# Reading a nanobody interface, one mutation at a time

The target is an AraC family transcriptional regulator from Cytophagales, or possibly a single domain of it. The site is a stretch of helical surface with its connecting loops, and the binder is a 113-residue nanobody.

Target sequence: MQSAPKNQPTRLYERYRQLIKAHLTDLVKGDAETMLDIEDFADQLCVHPTHLTNTVKAVTGTSACGVFQLEIGHVAKKLLTDRTRTVQEVAMQLDFEPSQFTKWFKRIYGITPKAFRQGQILKS

Starting binder: EVQLVESGGGVVQPGGSLRLSCVASRITFPILLMAWYRQTPGNQRDWLATIEVSGTTYYADSVKGRFTVSRDNAKNTVYLQMNSLRPEDTALYYCRDVLNDYWGQGTLVTVSS

Backbone model:
Amino acid sequence: MQSAPKNQPTRLYERYRQLIKAHLTDLVKGDAETMLDIEDFADQLCVHPTHLTNTVKAVTGTSACGVFQLEIGHVAKKLLTDRTRTVQEVAMQLDFEPSQFTKWFKRIYGITPKAFRQGQILKS
Amino acid sequence: EVQLVESGGGVVQPGGSLRLSCVASRITFPILLMAWYRQTPGNQRDWLATIEVSGTTYYADSVKGRFTVSRDNAKNTVYLQMNSLRPEDTALYYCRDVLNDYWGQGTLVTVSS
């Protein structure tokens, strides 16, 4: 009878992703007011932040912060397709200062949030 | 550490086509967010296209309709198909692991008659 120790890093990573998604859902709904950081997620997972970061890097090749940023990006893109919100409202819903949101989004995706929204409208 | 190697550059006539490859090695899982850039002498690197691990893509207006980014996750490879090439597309082309901010060495594309 043998434990599966190599499955534990994957399990920690998947729990991390689920906490991110739950937090972002709460943030979008207004049930949370501020964006959590890596230390907050590590506390919820009952691990040291270094262990979380090392595990995520080992499983994905990407830092825990990078994985979090990608999940934020998926939510941001979804919110940007909702024509009832301005780009500024999307930024503030995700606890960004609007100018920082624009710089961050462009750094991740190469285009501004406004250009992304316009591209989605034209494709439909 | 991840290693990115671009290839497929060369000399082509205007209106021609090239396909660039970016092979990622020393990784266990596919890179989550990959992008293509190009650089001409004396200028900063210009963003061209981004592709997510899911296959979702984004393009700069300057190349939309002419360039297509794609990926084969089983081969840890991202491609840039370049069609209808113009002299102003002459540049050194780079791939980038966006979330980890790691760059390849580049591959040269020259478009001349």
């Amino acid at each position: 009878m043998q434990s599966a120790p190599k499955n534990q890093p994957t399990r920690l990573y998947e729990r991390y992703r689920q906490l991110i998604k739950a937090h972002l859902t709460d943030l979008v709904k207004g049930d949370a007011e501020t964006m959590l950081d890596i230390e907050d997620f590590a506390d919820q997972l009952c691990v040291h932040p270094t262990h979380l970061t090392n595990t995520v890097k080992a499983v994905t090749g990407t830092s825990a912060c990078g994985v979090f940023q990608l999940e934020i990006g998926h939510v941001a893109k979804k919110l940007l397709t909702d024509r009832t919100r301005t780009v500024q409202e999307v930024a503030m819903q995700l606890d960004f200062e609007p100018s920082q949101f624009t710089k961050w989004f462009k750094r991740i995706y190469g285009i501004t949030p406004k250009a992304f929204r316009q591209g989605q409208i034209l494709k439909s | 550490e991840v290693q990115l190697v671009e290839s497929g550059g060369g000399v082509v006539q205007p209106g021609g086509s090239l396909r660039l490859s970016c092979v990622a090695s020393r990784i266990t899982f596919p890179i989550l967010l990959m992008a293509w850039y190009r650089q001409t002498p004396g200028n900063q690197r210009d963003w061209l296209a981004t592709i997510e691990v899911s296959g979702t893509t984004y393009y700069a207006d300057s190349v939309k309709g002419r360039f297509t980014v794609s990926r084969d996750n089983a081969k840890n490879t991202v491609y840039l198909q370049m069609n209808s090439l113009r002299p102003e597309d002459t540049a050194l082309y780079y791939c980038r692991d966006v979330l980890n901010d790691y760059w390849g060495q580049g591959t040269l594309v020259t478009v001349s008659s």

Numbering runs sequentially along each chain, not by an antibody scheme. Every structure and outcome here is computed, with each mutation's effect inferred from a predicted complex rather than measured.

At the start, the binder's CDR1 and CDR3 loops lie near the target's Val59 to Leu70 and Ile108, while CDR2 faces the target's His74, Lys77 and Tyr109. Each mutant is compared with the parent, the best design so far.

## Y59S

The binder's Tyr59, in CDR2, makes no steady target contact. Does Y59S lose affinity?

Prediction: No, it gains affinity.

Ser59 only grazes the target's Ile111, too little to explain the gain. Y59S is carried forward.

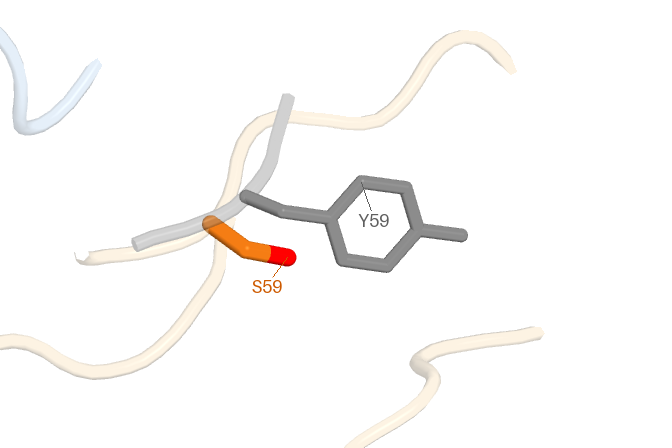
Y59S, with no target residue close enough to draw; close-ups show old side chains in gray, new ones in orange and target residues in blue. Throughout, dashed lines are the polar contacts of just the one model drawn; some don't hold up in repeat predictions, and the text doesn't count them.

## E52L

The binder's Glu52, in CDR2, forms a salt bridge with the target's Lys77. Assume E52L is introduced. Does binding drop?

Prediction: Yes, it drops sharply.

The mutant finds no reliable docking position. Leucine cannot pair with lysine's positive charge, which suggests that the salt bridge anchors this loop. Glu52 stays.

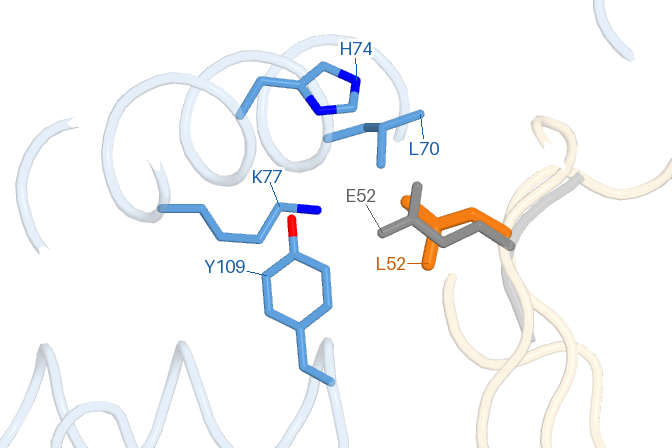
E52L with the target's Leu70, His74, Lys77 and Tyr109.

## F29S

In CDR1, the binder's Phe29 rests against the target's Ala58, Val59 and Thr60. Is the binder improved by F29S?

Prediction: It appears not; little changes.

Ser29 hydrogen-bonds to the backbone of the target's Thr60, perhaps making up for the lost ring packing. The parent keeps Phe29.

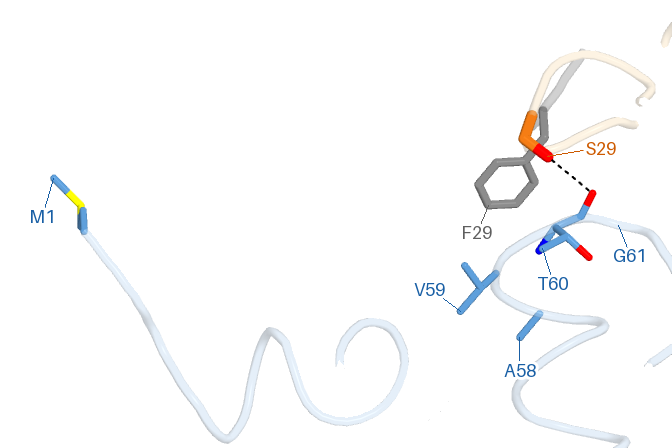
F29S with the target's Ala58, Val59, Thr60 and Gly61.

## L32V

The binder's Leu32, in CDR1, touches the target's Thr62 and Leu70. How does L32V change binding?

Prediction: It erodes binding.

Val32 reaches only the target's Leu70. Valine branches close to the backbone and may suit this loop poorly, though the contacts do not settle the cause. The mutation is dropped.

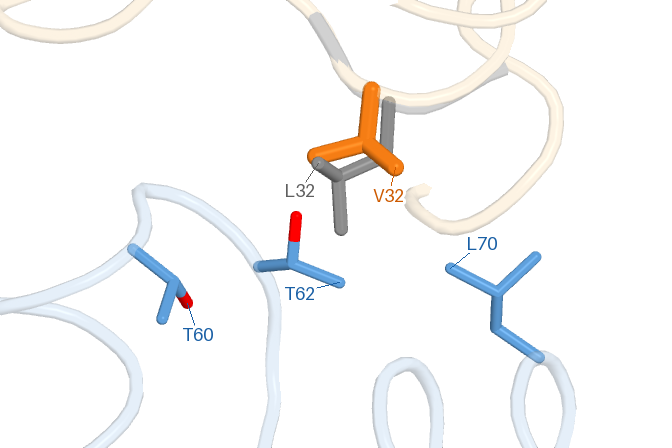
L32V with the target's Thr60, Thr62 and Leu70.

## N100S

In CDR3, the binder's Asn100 hydrogen-bonds to the backbone of the target's Gly61. Would N100S be an improvement on the parent?

Prediction: No, a long step backward.

Ser100 has no lasting contact with the target. Serine can form hydrogen bonds too, but is probably too short to make this one. Asn100 stays.

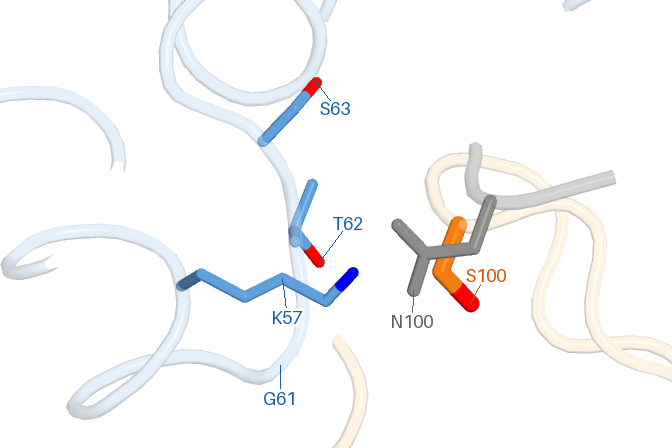
N100S with the target's Lys57, Gly61, Thr62 and Ser63.

## L99T

The binder's Leu99, in CDR3, lies against the target's Thr62, Gly66 and Leu70. Does L99T make it bind better?

Prediction: No, it binds far worse.

No convincing complex emerges. Glycine's lack of a side chain leaves room on the target's helix that leucine seems to fit, and the shorter, more polar threonine probably fills it badly. Leu99 stays.

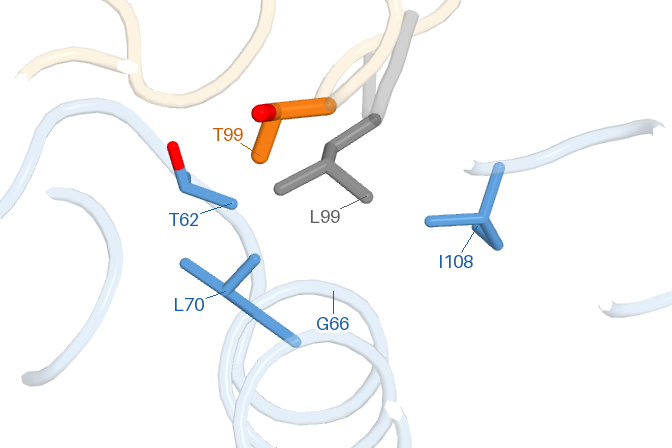
L99T, laid onto the parent's pose, with the target's Thr62, Gly66, Leu70 and Ile108.

## T50V

The binder's Thr50, in CDR2, just brushes the target's Ile108 and Tyr109. Does T50V lose affinity?

Prediction: No, affinity is roughly preserved.

Val50 brushes the same pair. Valine is nearly threonine's shape, with a methyl replacing the hydroxyl, so size may matter more than polarity here. The parent is unchanged.

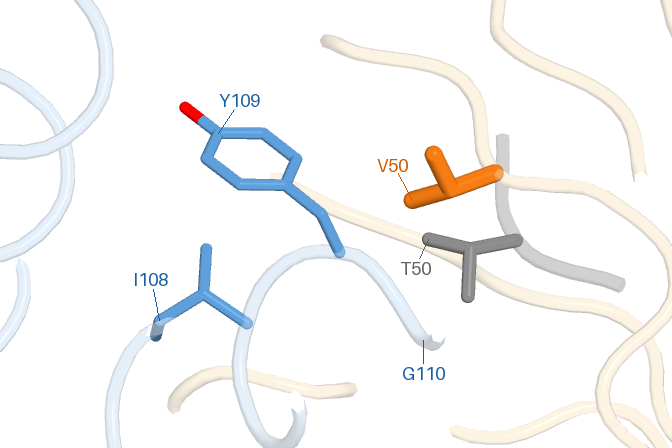
T50V with the target's Ile108, Tyr109 and Gly110.

## N100Y

Return to the binder's Asn100 and its hydrogen bond to the backbone of the target's Gly61. Assume N100Y is introduced. Does binding drop?

Prediction: Yes, steeply.

The mutant cannot be placed on the target with confidence. With serine also failing, the position seems to need asparagine's particular reach and amide group, so the parent keeps it.

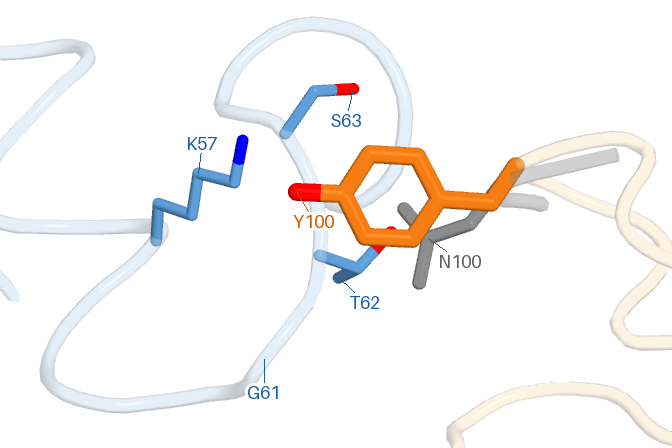
N100Y with the target's Lys57, Gly61, Thr62 and Ser63.

## T56E

The binder's Thr56, in CDR2, has no consistent partner on the target. Is the binder improved by T56E?

Prediction: It appears so.

Glu56 forms a salt bridge with the target's Lys77, already paired with the binder's Glu52. A second negative charge near that lysine plausibly explains the gain. T56E joins Y59S in the parent.

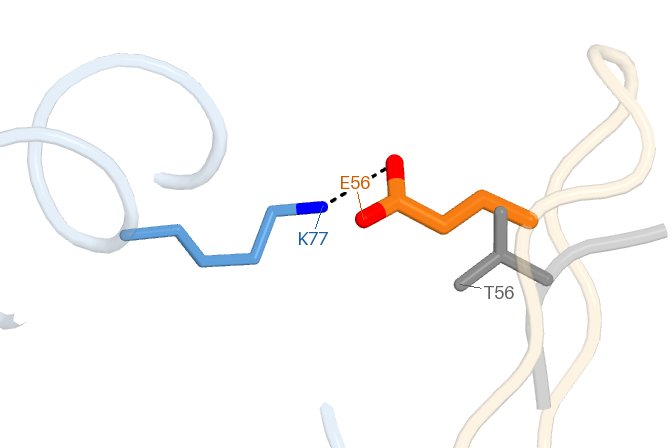
T56E with the target's Lys77.

## L33P

In CDR1, the binder's Leu33 leans on the target's Ile108. What does L33P do to binding?

Prediction: It leaves binding about as it is.

Pro33 touches the target's Leu70 instead. The binder's Glu52 loses a hydrogen bond to the target's His74, and the binder's Leu99 parts from the target's Thr62. One hydrophobic contact seems to substitute for another, with no net benefit. Leu33 stays.

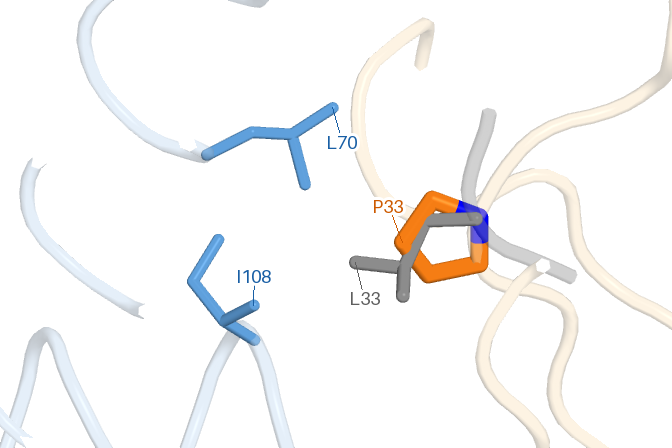
L33P with the target's Leu70 and Ile108.

## E52F

In this parent, the binder's Glu52 hydrogen-bonds to the target's His74 as well as pairing with Lys77. Would E52F be an improvement?

Prediction: No, a large step backward.

Phe52 presses against the target's Leu70, His74 and Tyr109. The backbone of the binder's Val98 gains a hydrogen bond to the target's Arg107, while the binder's Thr50 loses one to the target's Tyr109 backbone. The added packing apparently cannot replace the charge pair, and Glu52 stays.

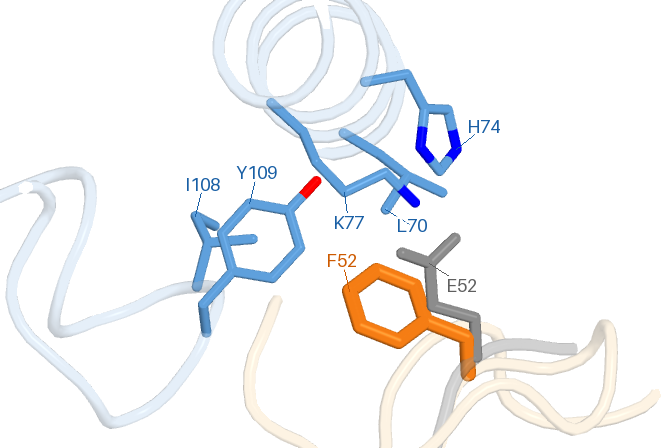
E52F with the target's Leu70, His74, Lys77, Ile108 and Tyr109.

## E52S

Take the binder's Glu52 again, bonded to the target's His74 and Lys77. Does E52S make it bind better?

Prediction: No, it binds worse.

Ser52 holds no steady contact. The binder's Asn100 gains a hydrogen bond to the target's Ser63 backbone, and the binder's Phe29 leaves the target's Gly61. Serine costs less than leucine or phenylalanine, perhaps because it removes the charge without putting a bulky nonpolar group among polar neighbors. It is still discarded.

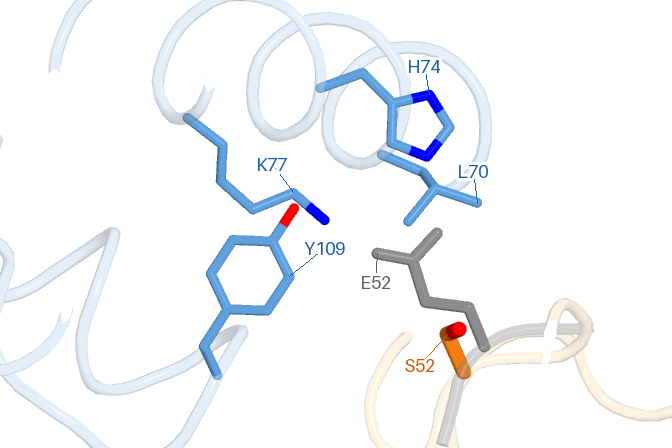
E52S with the target's Leu70, His74, Lys77 and Tyr109.

## L99Y

The binder's Leu99 sits against the target's Thr62, Gly66 and Leu70. Does L99Y lose affinity?

Prediction: Yes, affinity is lost.

Tyr99 spreads over the target's Gly66, Gln69, Leu70 and Ile108 and hydrogen-bonds to the Leu70 backbone. It gives up the target's Thr62, which the binder's Asn100 now touches and hydrogen-bonds to. More contacts need not mean a better fit: the ring may be too large for this spot. Leu99 stays.

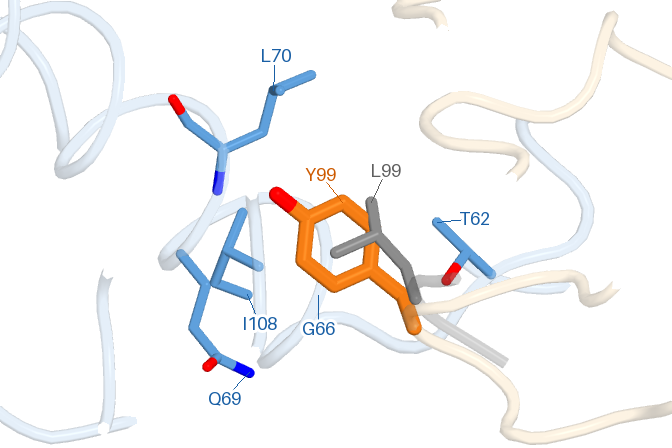
L99Y with the target's Thr62, Gly66, Gln69, Leu70 and Ile108.

## T50M

The binder's Thr50 now hydrogen-bonds to the backbone of the target's Tyr109. Assume T50M is introduced. Does binding drop?

Prediction: Yes, it drops.

Met50 lies against the target's Tyr109, while the binder's Tyr58 loses its packing there. Valine also lacks a hydroxyl and was tolerated in an earlier parent, so crowding is a likelier cause than the missing hydrogen bond. Thr50 stays.

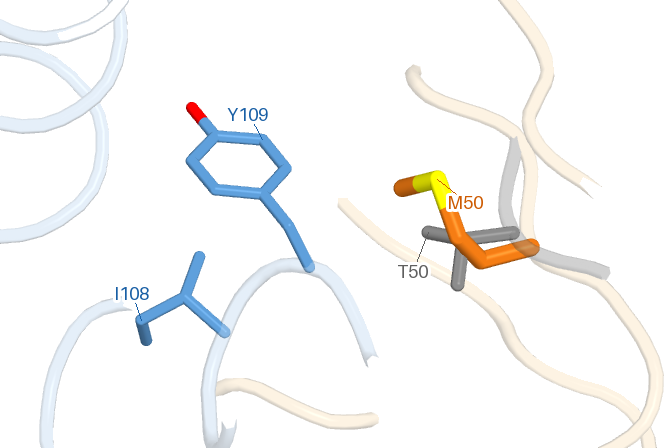
T50M with the target's Ile108 and Tyr109.

## E52R

Consider the binder's Glu52, with its links to the target's His74 and Lys77. Is the binder improved by E52R?

Prediction: It appears not; binding worsens greatly.

The mutant settles into no dependable pose. Arginine brings a positive charge toward the target's positive lysine, probably turning attraction into repulsion. Glu52 stays.

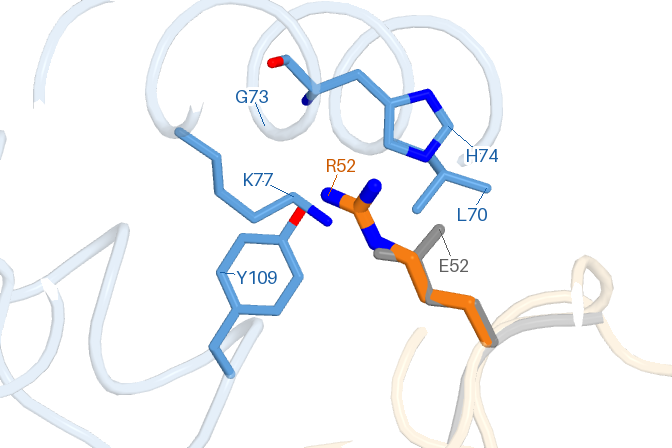
E52R, laid onto the parent's pose, with the target's Leu70, Gly73, His74, Lys77 and Tyr109.

## L32P

The binder's Leu32 still touches the target's Thr62 and Leu70. How does L32P change binding?

Prediction: It boosts binding.

Pro32 touches only the target's Leu70, and the binder's Leu33 moves from the target's Ile108 to Tyr109. The binder's Phe29 leaves the target's Gly61, and the binder's Glu52 loses its hydrogen bond to the target's His74.

Valine kept the same Leu70 contact yet fared worse, so that contact cannot explain the gain. Proline restricts the backbone and may hold CDR1 in a favorable shape. L32P is carried forward.

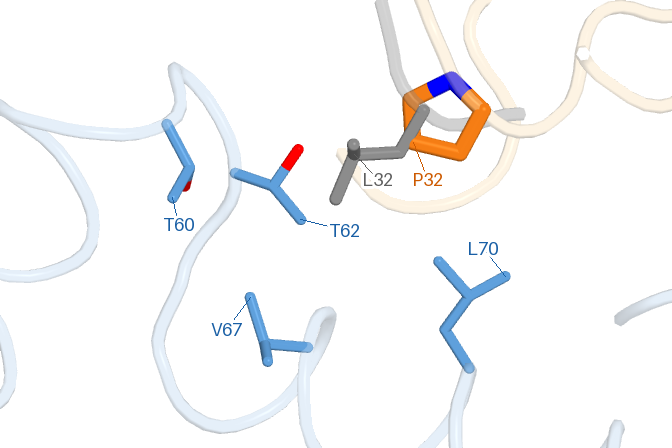
L32P with the target's Thr60, Thr62, Val67 and Leu70.

## G55A

The binder's Gly55, in CDR2, makes no regular contact with the target. Would G55A be an improvement on the parent?

Prediction: No, the two are roughly equal.

Ala55 makes none either, so the added methyl seems to have nothing to act on. Gly55 stays.

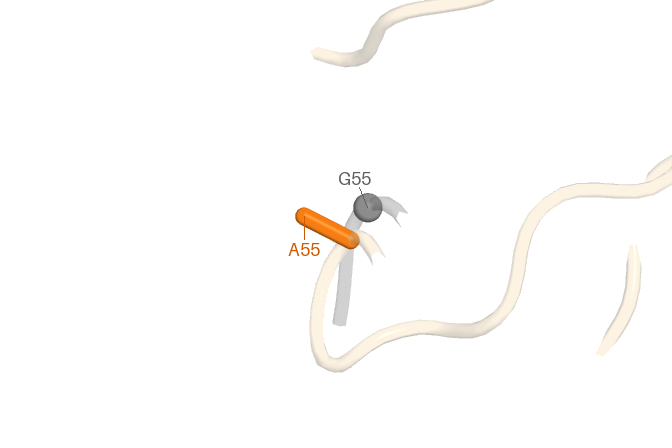
G55A, with no target residue close enough to draw.

## P30E

The binder's Pro30, in CDR1, has no steady target partner. Does P30E make it bind better?

Prediction: No, binding stays about the same.

Glu30 finds no partner either. Compare T56E: an added charge seems to help when an opposite one lies within reach. Pro30 stays.

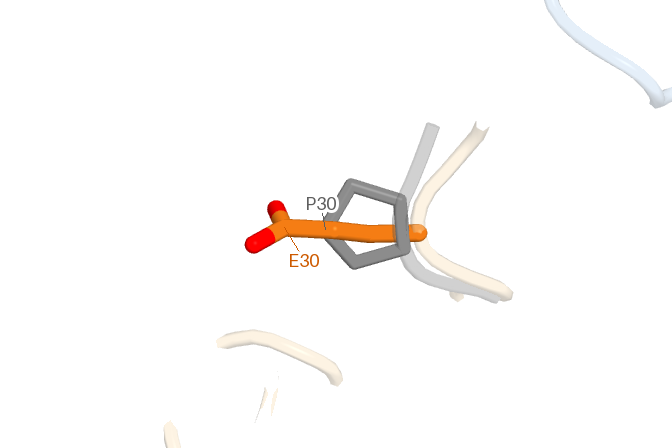
P30E, with no target residue close enough to draw.

## What this target wants from a binder

The best design is L32P/T56E/Y59S. It is predicted to bind far better than the starting nanobody, and its interface is modelled with confidence.

Final binder: EVQLVESGGGVVQPGGSLRLSCVASRITFPIPLMAWYRQTPGNQRDWLATIEVSGETYSADSVKGRFTVSRDNAKNTVYLQMNSLRPEDTALYYCRDVLNDYWGQGTLVTVSS

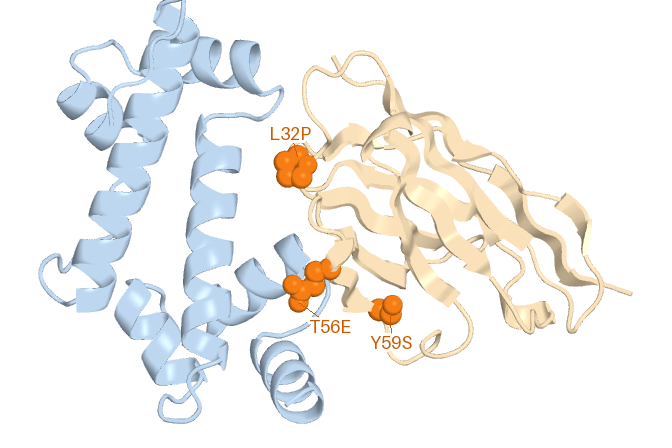
The final complex, with the target in pale blue, the binder in pale orange and side chains that differ from the start as orange spheres.

The predictions favor negative charge facing the target's Lys77. The binder's Glu52 supplies it, and every replacement tried there fares worse. Glutamate at binder position 56 also helps, although its salt bridge is not among the final model's contacts.

In CDR3, they favor a medium-sized hydrophobic side chain, Leu99, against the target's Thr62 and Gly66. Beside it they favor the amide of Asn100, which in the final model hydrogen-bonds to the target's Lys57 and Gly61 backbone.

A largely hydrophobic surface completes the interface. The binder's Pro32 and Leu33 cover the target's Leu70, and its Leu33, Trp47, Thr50, Tyr58 and Val98 share the stretch from the target's Ile108 to Ile111. Of these, Trp47, Tyr58 and Val98 are never mutated, so their importance is untested. Binder position 50 does best with a compact side chain, while proline at 32 and serine at 59 help for reasons the contacts leave open. Binder positions 29, 30, 33 and 55 tolerate the substitutions tried.

The predictions argue against removing or reversing the binder's charge at 52, shrinking or enlarging its side chains at 99 and 100, and placing valine at 32 or methionine at 50.